# Tuning an antibody Fv against a Thiothrix methyltransferase

## The starting design

The target was a type 11 methyltransferase from Thiothrix, possibly a single domain of it: MFYKTLYPLYRKTGASTYFRKRRFDLIREMLALTPGQRVLEVGCSSGIDFMQFADQYQVMGVDVRDVPKVCDFPFRQLNAKSLPWPDRHFDAVVSIGVLEHIQPIDTLCAVTAEIRRVAKRFCVIVPSNGTWIEPHTWVPWWQLRGQHTKPPCAFELNYFSDEAWLQFPGFLDAVTKRYWHVPGVQNLMILG

The binder was an antibody Fv: VH: QVQLQQSGAELSKPGASVKMSCKASGYIFTFIRMHWIKQRPGQGLEWIGYIKPRLGKTEYNQNFKDKATLTADKSSSTAYMELSSLTSEDSAVYYCARAIQGLDYWGQGTTLTVSS VL: DIQLTQSPSSLAVSAGDNVTMSCKSSQSLLNEAYLEQYLAWYQQKPGQSPKLLIYWASTRESGVPDRFTGSGSGTDFTLTISRVQVEDLAIYYCHQSLKGNTFGGGTKLEIK

Predicted structure:
Amino acid sequence: MFYKTLYPLYRKTGASTYFRKRRFDLIREMLALTPGQRVLEVGCSSGIDFMQFADQYQVMGVDVRDVPKVCDFPFRQLNAKSLPWPDRHFDAVVSIGVLEHIQPIDTLCAVTAEIRRVAKRFCVIVPSNGTWIEPHTWVPWWQLRGQHTKPPCAFELNYFSDEAWLQFPGFLDAVTKRYWHVPGVQNLMILG
Amino acid sequence: QVQLQQSGAELSKPGASVKMSCKASGYIFTFIRMHWIKQRPGQGLEWIGYIKPRLGKTEYNQNFKDKATLTADKSSSTAYMELSSLTSEDSAVYYCARAIQGLDYWGQGTTLTVSS
Amino acid sequence: DIQLTQSPSSLAVSAGDNVTMSCKSSQSLLNEAYLEQYLAWYQQKPGQSPKLLIYWASTRESGVPDRFTGSGSGTDFTLTISRVQVEDLAIYYCHQSLKGNTFGGGTKLEIK
């Protein structure tokens, strides 16, 4: 019930907007983005995270789901294992909170290869396997409490080490960076 | 459910100005462009312009640049269009419509009649 | 300015027929950043607001029957309605949004 109590307050106080802005600024810095560049978001969902990019960049979003959009940047419903753009078409590809959900592993391999293929540079963000609070359930110290009783896993989430992530086809030349998104929630950036 | 509710019919005299409204609901108003379209009786559709409500940025059809003024009130989720120096040529139905990949939701239209 | 020319201006068909109408643009409607054709089709039934049918030349809007098909690229675009139904009586407009916004003159579809 921790999540049901604190998450609404988190959103209501504007804290989520602040931390999303911090993440946006970090992505911009790490990718050296300049205004007018082409940016693809893989797994854009409603588009809320990319709204911050839409004023400055030529943004395209893709997602497997037909989720009602809250932003007016272009969107295509498709699976990112096969992207309909040429090699290096985008100046940057960004994926936030998506790859940890992708099953089976062959699909994940294809997605990482396609991200590399269409992008000059990329930034993929997933939860760190060292995060103190699990960001989907908001359970603190979940590794200690749930190694035998993971959150009911419908969540076959990919919590790979840095080294394991770097073995995927699209990430062979990538580097990783860990950062704290909010107090207790650590993310892994995979940069290429 | 997305709805665009436009203000009621207007009757005006030549030379006057009129301001009509388009109240949005069912989505986040500030994130999506709002377009305005004119349709004279028995005629086709004519694009007037759009506004991006978040920052107030506008783009106009050249033919309406000196005729129409688009504004938005973020607190009431309402877009406005003001038409100035009315003539009989301004008698039409005026639509607001939001745009994502196309104009996916339209208001019911506001009928303007300019009579001598 | 991009001009859109629709043809025919009107046509009358029997229920169950297939119909095709054309929209020609004075310039290519390909957006090179996204590789999409920035053409849409709208249906306006008598006394109603226009309704989006198709965007990006061939992508059907949610809830639009699959008998409505958009095709074409560059400067030549087509709307096809298969097995036309009585409720398809309307004026059909094409619309470009690549450079500014332009509507075509419309094609009126009547059912005999």

All structures and outcomes here were computed, and none was tested experimentally. Binder residues carry H: for the heavy chain or L: for the light chain, and target residues have no prefix. Numbering runs sequentially along each chain.

The heavy chain sat against the target's K69–P74 loop and a nearby helix. In CDR-H1, H:F31 and H:I32 packed on the loop while H:R33 formed a salt bridge with D72. In CDR-H2, H:R54 paired with D55 on the helix, and CDR-H3 met the loop through H:I100 and H:Q101.

The light chain covered the neighbouring strands. In CDR-L1, L:Y34 lay across Q58–M60 and P74, L:L35 rested on W85, P86 and H89, and L:E36 paired with R76. L:W56 of CDR-L2 covered P74–R76.

Each mutant was built on, and compared with, the best design so far, called the parent.

## H:R54G/H:L55A/H:I100W

For H:R54G/H:L55A/H:I100W, predicted binding showed a loss relative to the parent. The mutant could not be placed reliably on the target. Glycine removed the charge that had paired with D55, alanine shortened a leucine that only grazed D55, and tryptophan added bulk where isoleucine had packed on K69 and D72. Lost attraction or crowding could each have been responsible.

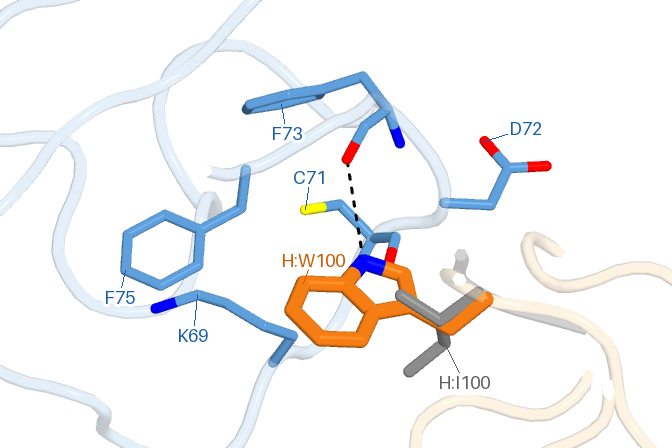
H:I100W near K69, D72 and F73, with the old side chain in gray, the new one in orange and target residues in blue. Only one of the repeated predictions is pictured each time, with dashes for its possible hydrogen bonds; the text goes by what most predictions agree on, which may be fewer bonds.

## H:Q101S/L:L35R

With H:Q101S/L:L35R, predicted binding went down. No dependable pose emerged. Serine may have been too short to replace glutamine's hydrogen bond to the F73 backbone, while arginine brought a charge to the largely nonpolar patch of W85, P86 and H89 that leucine had covered.

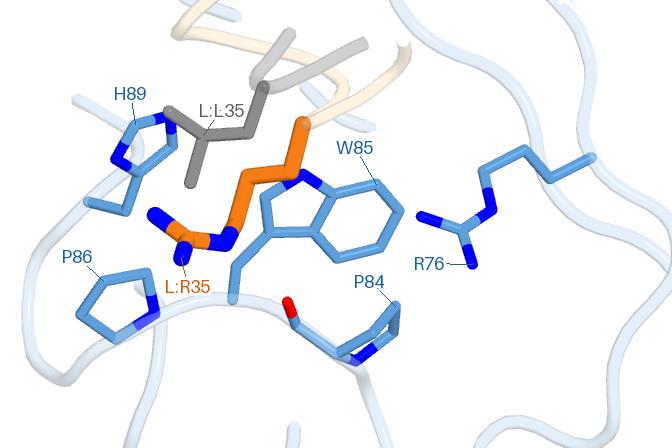
L:L35R laid onto the parent's pose, near W85, P86 and H89.

## L:W56E

L:W56E weakened predicted binding. The broad tryptophan ring had covered P74, F75 and R76, and without it the pose became uncertain. Glutamate might seem a natural partner for R76, but this lone change suggested that the site needed a large packing surface more than another charge.

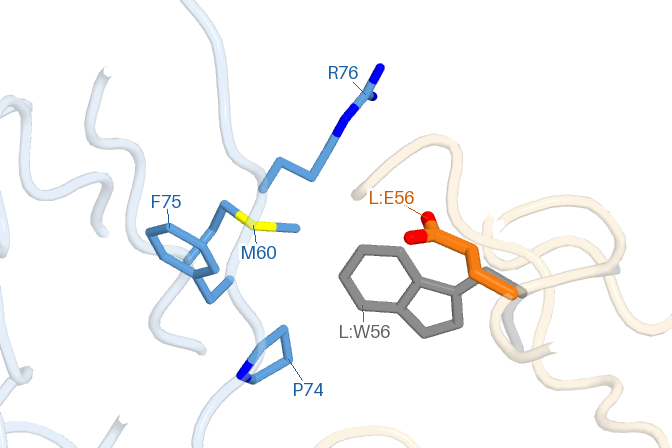
L:W56E laid onto the parent's pose, beside P74, F75 and R76.

## H:I32D/H:R54K

The modelled interaction between the target and H:I32D/H:R54K suffered, with no trustworthy pose to inspect. Isoleucine had packed on V70, C71 and D72, so aspartate risked repulsion from D72. Lysine kept a positive charge for D55 but lacked arginine's reach and forked hydrogen-bonding group. Their effects could not be separated.

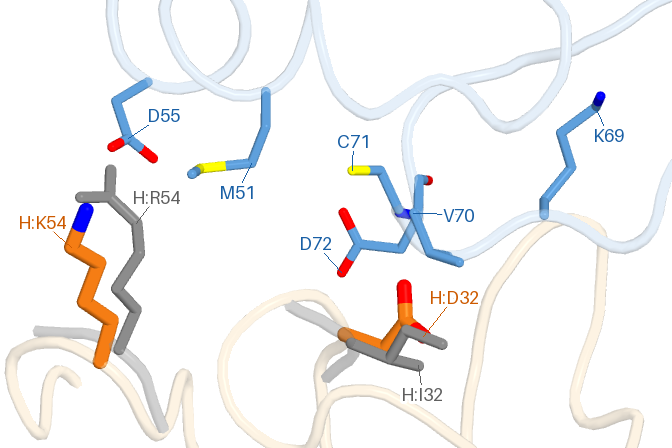
H:I32D/H:R54K laid onto the parent's pose, near D55, V70, C71 and D72.

## H:I32L/L:Y34I/L:E36D

With H:I32L/L:Y34I/L:E36D, the binder was expected to bind less tightly. Its position on the target was unresolved. Leucine reshaped the contact with V70–D72, isoleucine removed the ring lying across Q58–M60 and P74, and aspartate shortened the acid reaching for R76. Even similar side chains can differ enough in shape to matter.

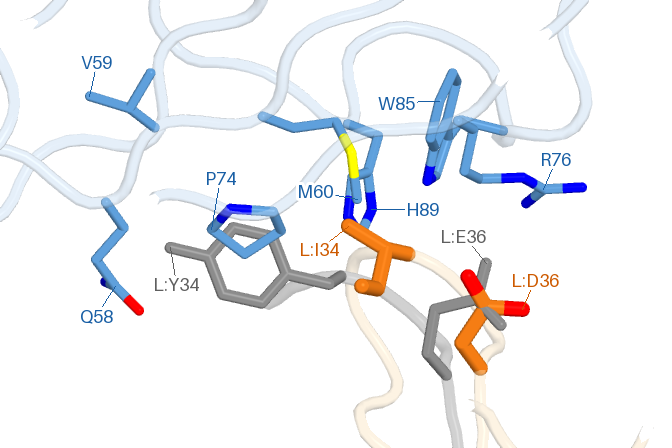
L:Y34I/L:E36D laid onto the parent's pose, near Q58, M60, P74 and R76.

## H:R54K/H:I100E

Predicted binding of H:R54K/H:I100E fell below the parent's. Again no convincing pose was found. Glutamate replaced a nonpolar contact with K69 and D72, and any attraction to the former may have been offset by repulsion from the latter. Lysine opposite D55 had now appeared in two losses, though never on its own.

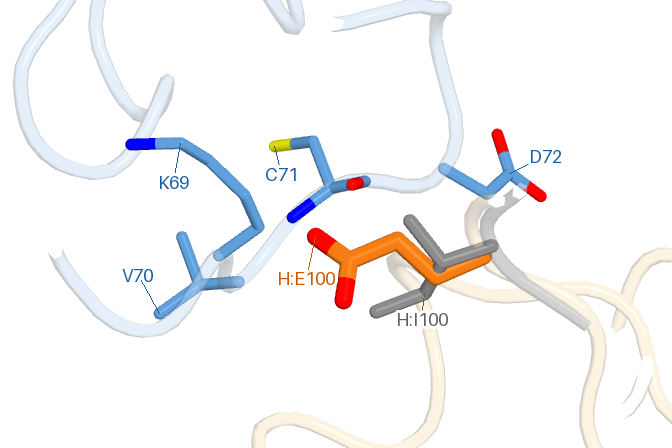
H:I100E laid onto the parent's pose, beside K69 and D72.

## H:F31G

With H:F31G, predicted binding went up sharply. Phenylalanine had packed on I48, M51, V70 and C71. Glycine gave that up and instead made a backbone-to-backbone hydrogen bond with D72, while H:K52 gained a salt bridge to D55. The ring had probably kept the heavy chain from settling closely, a reminder that a well-contacted residue can still be an obstacle. This mutant became the parent.

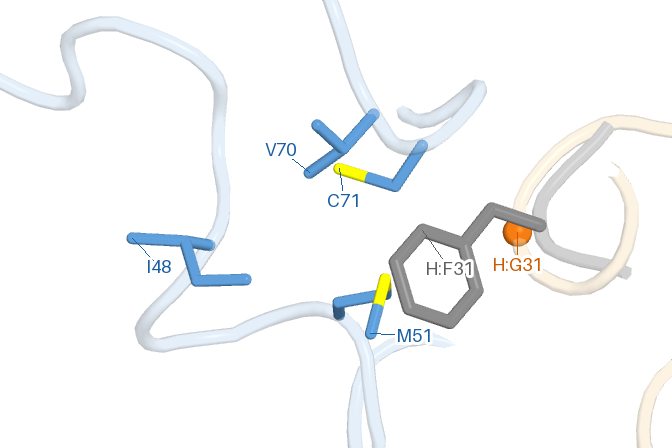
H:F31G near I48, M51, V70 and C71.

## L:Y34L

L:Y34L weakened the computed binding. Leucine kept M60, P74 and the backbone hydrogen bond to W85, and also touched R76. However, it lost tyrosine's packing on Q58 and V59 and the hydrogen bond to the V59 backbone, and L:A33 came away from Q58. A flat ring probably spanned this strand better than a branched side chain.

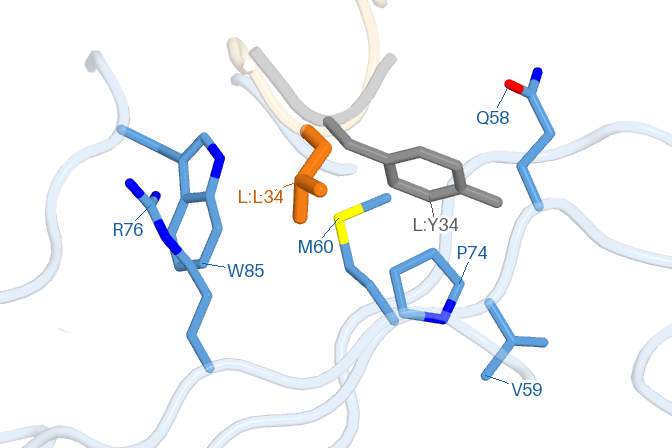
L:Y34L among Q58, V59, M60, P74 and R76.

## L:E36Y

The predicted interaction with L:E36Y suffered badly. Glutamate had formed a salt bridge with R76, and the tyrosine mutant had no credible pose. A bulky, neutral ring could not reproduce that charge pairing and may also have crowded the site.

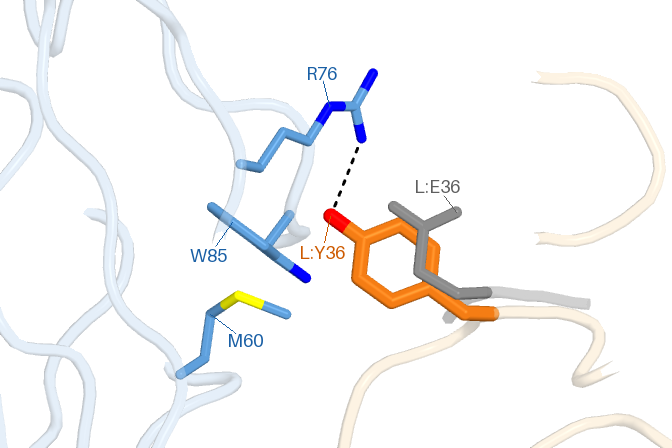
L:E36Y near M60, R76 and W85.

## L:E32D

With L:E32D, the binder was expected to bind about as tightly as before. This CDR-L1 glutamate had only brushed R38 and H89, and aspartate made a hydrogen bond to R38 through its own backbone. Acid length seemed to matter little here, and the parent was kept.

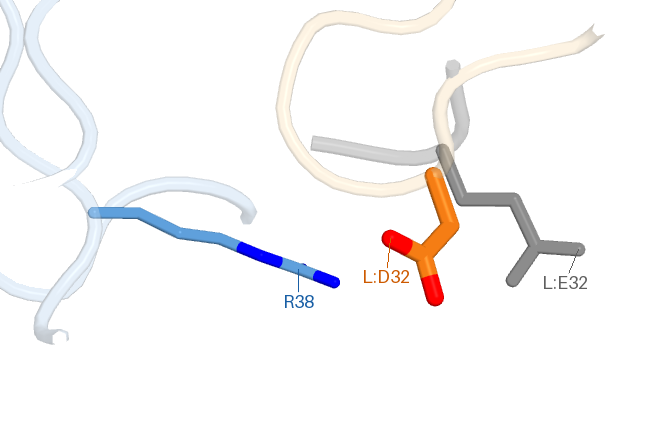
L:E32D beside R38.

## H:R54V/L:W56S

For H:R54V/L:W56S, the prediction was a large loss relative to the parent. Arginine had paired with D55, packed on Q52 and hydrogen-bonded to its backbone, while tryptophan had covered P74–R76. Neither small replacement held a lasting contact. A new H:K52 salt bridge to D72 and a hydrogen bond from the L:L35 backbone to R76 did not compensate.

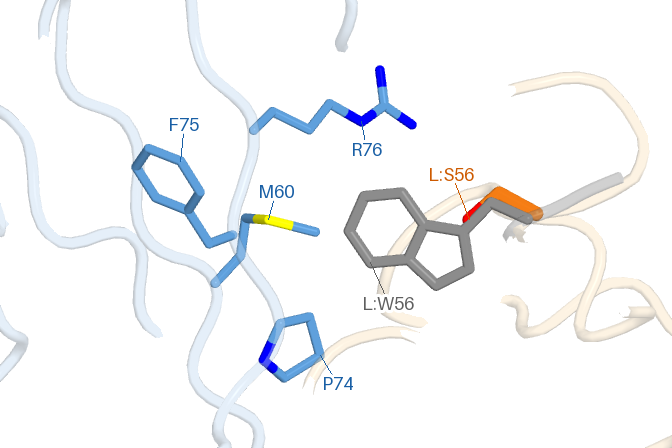
L:W56S near P74, F75 and R76.

## H:L55I/H:I100L

With H:L55I/H:I100L, predicted binding went up. Isoleucine packed on D55, which leucine had merely grazed, and H:L100 kept the contacts with K69 and D72. Both changes preserved size and hydrophobicity while moving a branch point, so a better fit was plausible, though neither could be credited alone. Both were carried forward.

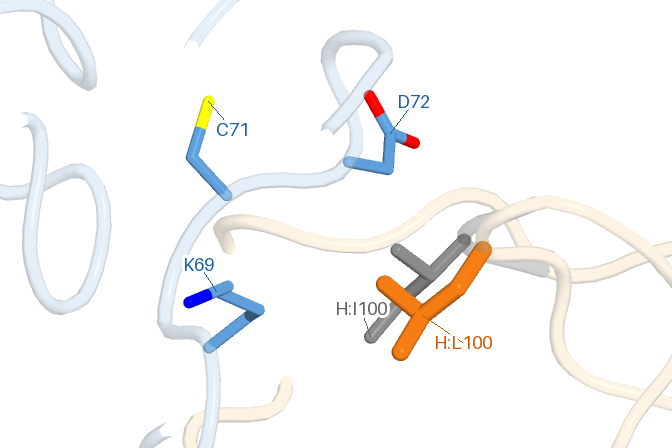
H:I100L beside K69, C71 and D72.

## H:A99S

H:A99S had no appreciable effect on predicted binding. Alanine and serine alike made only glancing contact with D72 from this CDR-H3 position, so the added hydroxyl apparently found no useful target partner. The change was dropped.

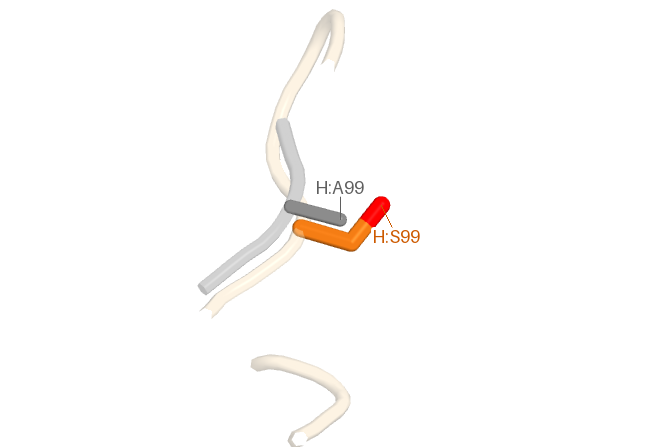
H:A99S, with no target residue close enough to be drawn.

## H:L100R/L:A33F

The modelled interaction with H:L100R/L:A33F suffered greatly. Arginine packed on K69 and D72 as leucine had, without forming a salt bridge. Phenylalanine kept alanine's contacts with R38, Q58 and the H89 hydrogen bond, adding packing on H89 and F90, and H:Q101 gained a hydrogen bond to the F75 backbone.

However, L:Y34 lost Q58 and its backbone bond to W85, and L:L35 lost P86. The new ring may have displaced CDR-L1, although arginine beside the positive K69 could also have hurt.

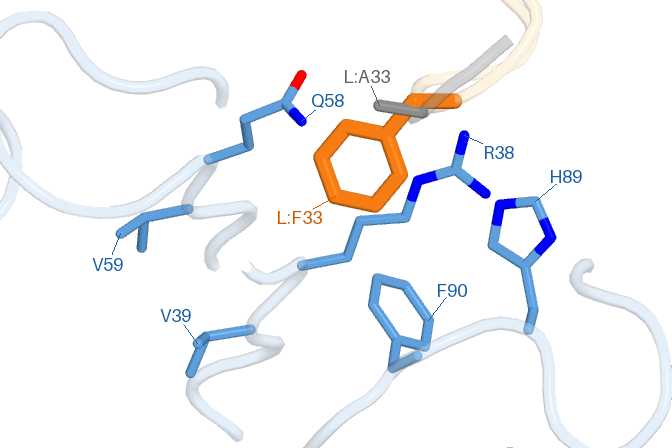
L:A33F among R38, Q58, H89 and F90.

## H:I28F/H:A99S

With H:I28F/H:A99S, the binder was expected to bind about as tightly as the parent. In CDR-H1, phenylalanine extended isoleucine's contact with V70 to include M51, while serine again only skimmed D72. H:R54 lost its hydrogen bond to the Q52 backbone, perhaps cancelling the extra packing. The parent stayed.

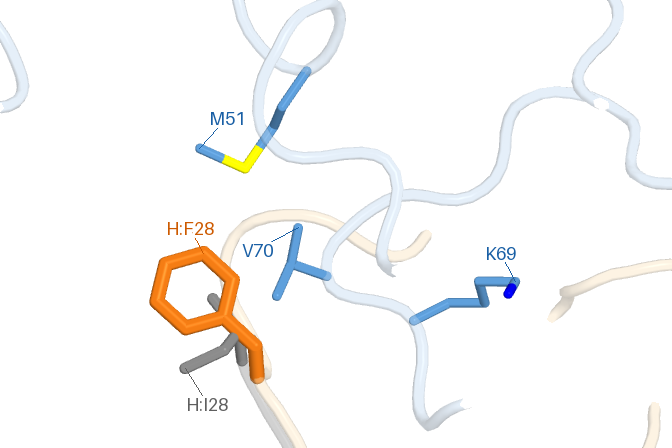
H:I28F near M51, K69 and V70.

## H:I28F/L:N31K/L:Y34F

For H:I28F/L:N31K/L:Y34F, predicted binding showed a gain over the parent. H:F28 again reached M51 and V70, and H:R54 again lost its Q52 hydrogen bond. In CDR-L1, L:K31 just reached Q58, where asparagine had made no stable contact, and the L:E32 backbone gained a hydrogen bond to H89.

L:F34 gave up tyrosine's hydrogen bond to V59 but kept its packing and the backbone bond to W85, suggesting that the ring mattered more than the hydroxyl. The gain could not be assigned to any single change, and all three were carried forward.

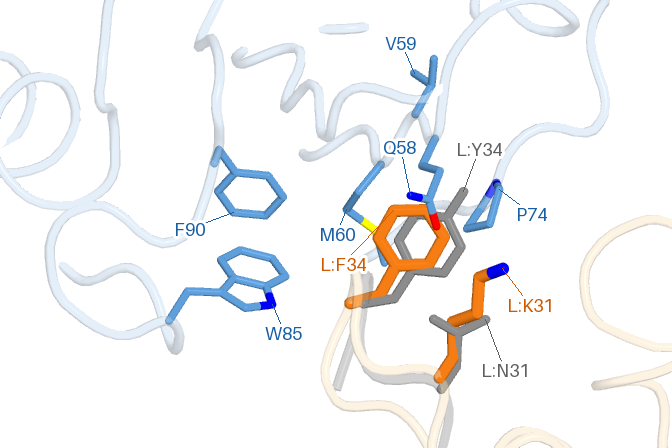
L:Y34F/L:N31K near Q58, V59, M60, P74 and W85.

## L:E61Q

With L:E61Q, predicted binding stayed put. Neither side chain engaged the target steadily from this CDR-L2 position, so removing the charge probably mattered little. H:K52 lost packing on D55, a distant shift with no obvious explanation. The change was not kept.

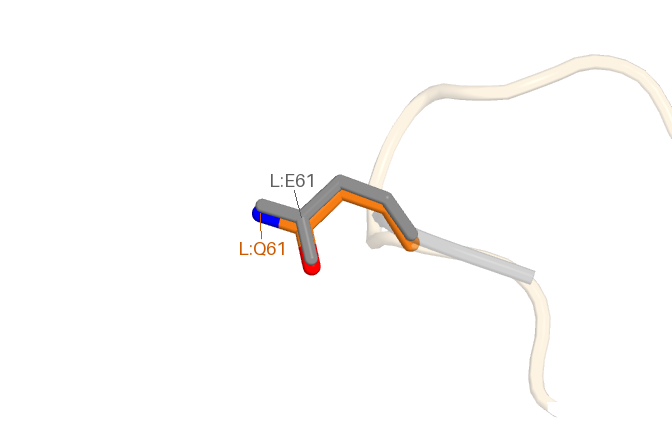
L:E61Q, with no target residue near enough to be drawn.

## The best design and what the target wants

The best design combined H:I28F/H:F31G/H:L55I/H:I100L with L:N31K/L:Y34F: VH: QVQLQQSGAELSKPGASVKMSCKASGYFFTGIRMHWIKQRPGQGLEWIGYIKPRIGKTEYNQNFKDKATLTADKSSSTAYMELSSLTSEDSAVYYCARALQGLDYWGQGTTLTVSS VL: DIQLTQSPSSLAVSAGDNVTMSCKSSQSLLKEAFLEQYLAWYQQKPGQSPKLLIYWASTRESGVPDRFTGSGSGTDFTLTISRVQVEDLAIYYCHQSLKGNTFGGGTKLEIK

Its interface was modelled with confidence, and it was predicted to bind far better than the starting design.

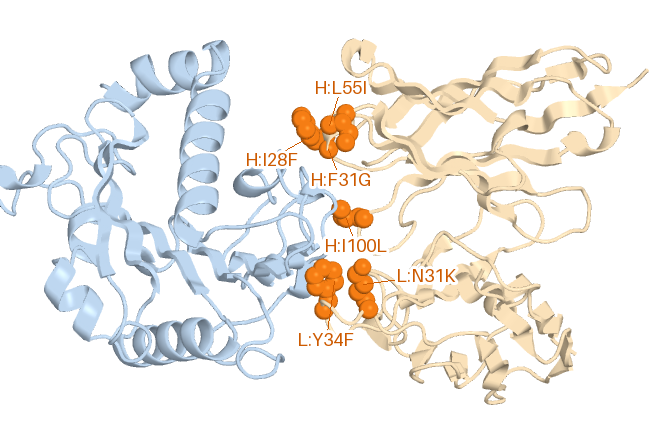
The whole final complex, with the target in pale blue, the binder in pale orange and side chains differing from the start as orange spheres.

On the heavy chain, the predictions favored a close backbone approach to D72, with glycine rather than phenylalanine at position 31. Positive side chains met the target's acids, H:R33 at D72 and H:K52 and H:R54 at D55. The favored designs kept medium-sized nonpolar residues at H:I32 and H:L100 against the loop, with H:Q101 beside P74 and F75.

On the light chain, they favored aromatic rings at L:F34, across Q58–M60 and P74, and at L:W56, over P74–R76. They also favored glutamate at L:E36 for R76. The small L:A33 and nonpolar L:L35 fitted the region around W85 and H89, where the CDR-L1 backbone supplied hydrogen bonds.

The clearest changes to avoid, each predicted to hurt on its own, were L:Y34L, L:W56E and L:E36Y. Replacing H:R54, putting charge or bulk at heavy position 100, and enlarging L:A33 also looked risky, but were tried only in combination. Overall, the predictions favored well-placed rings, matched charges and room for the backbone to approach, rather than simply more contact.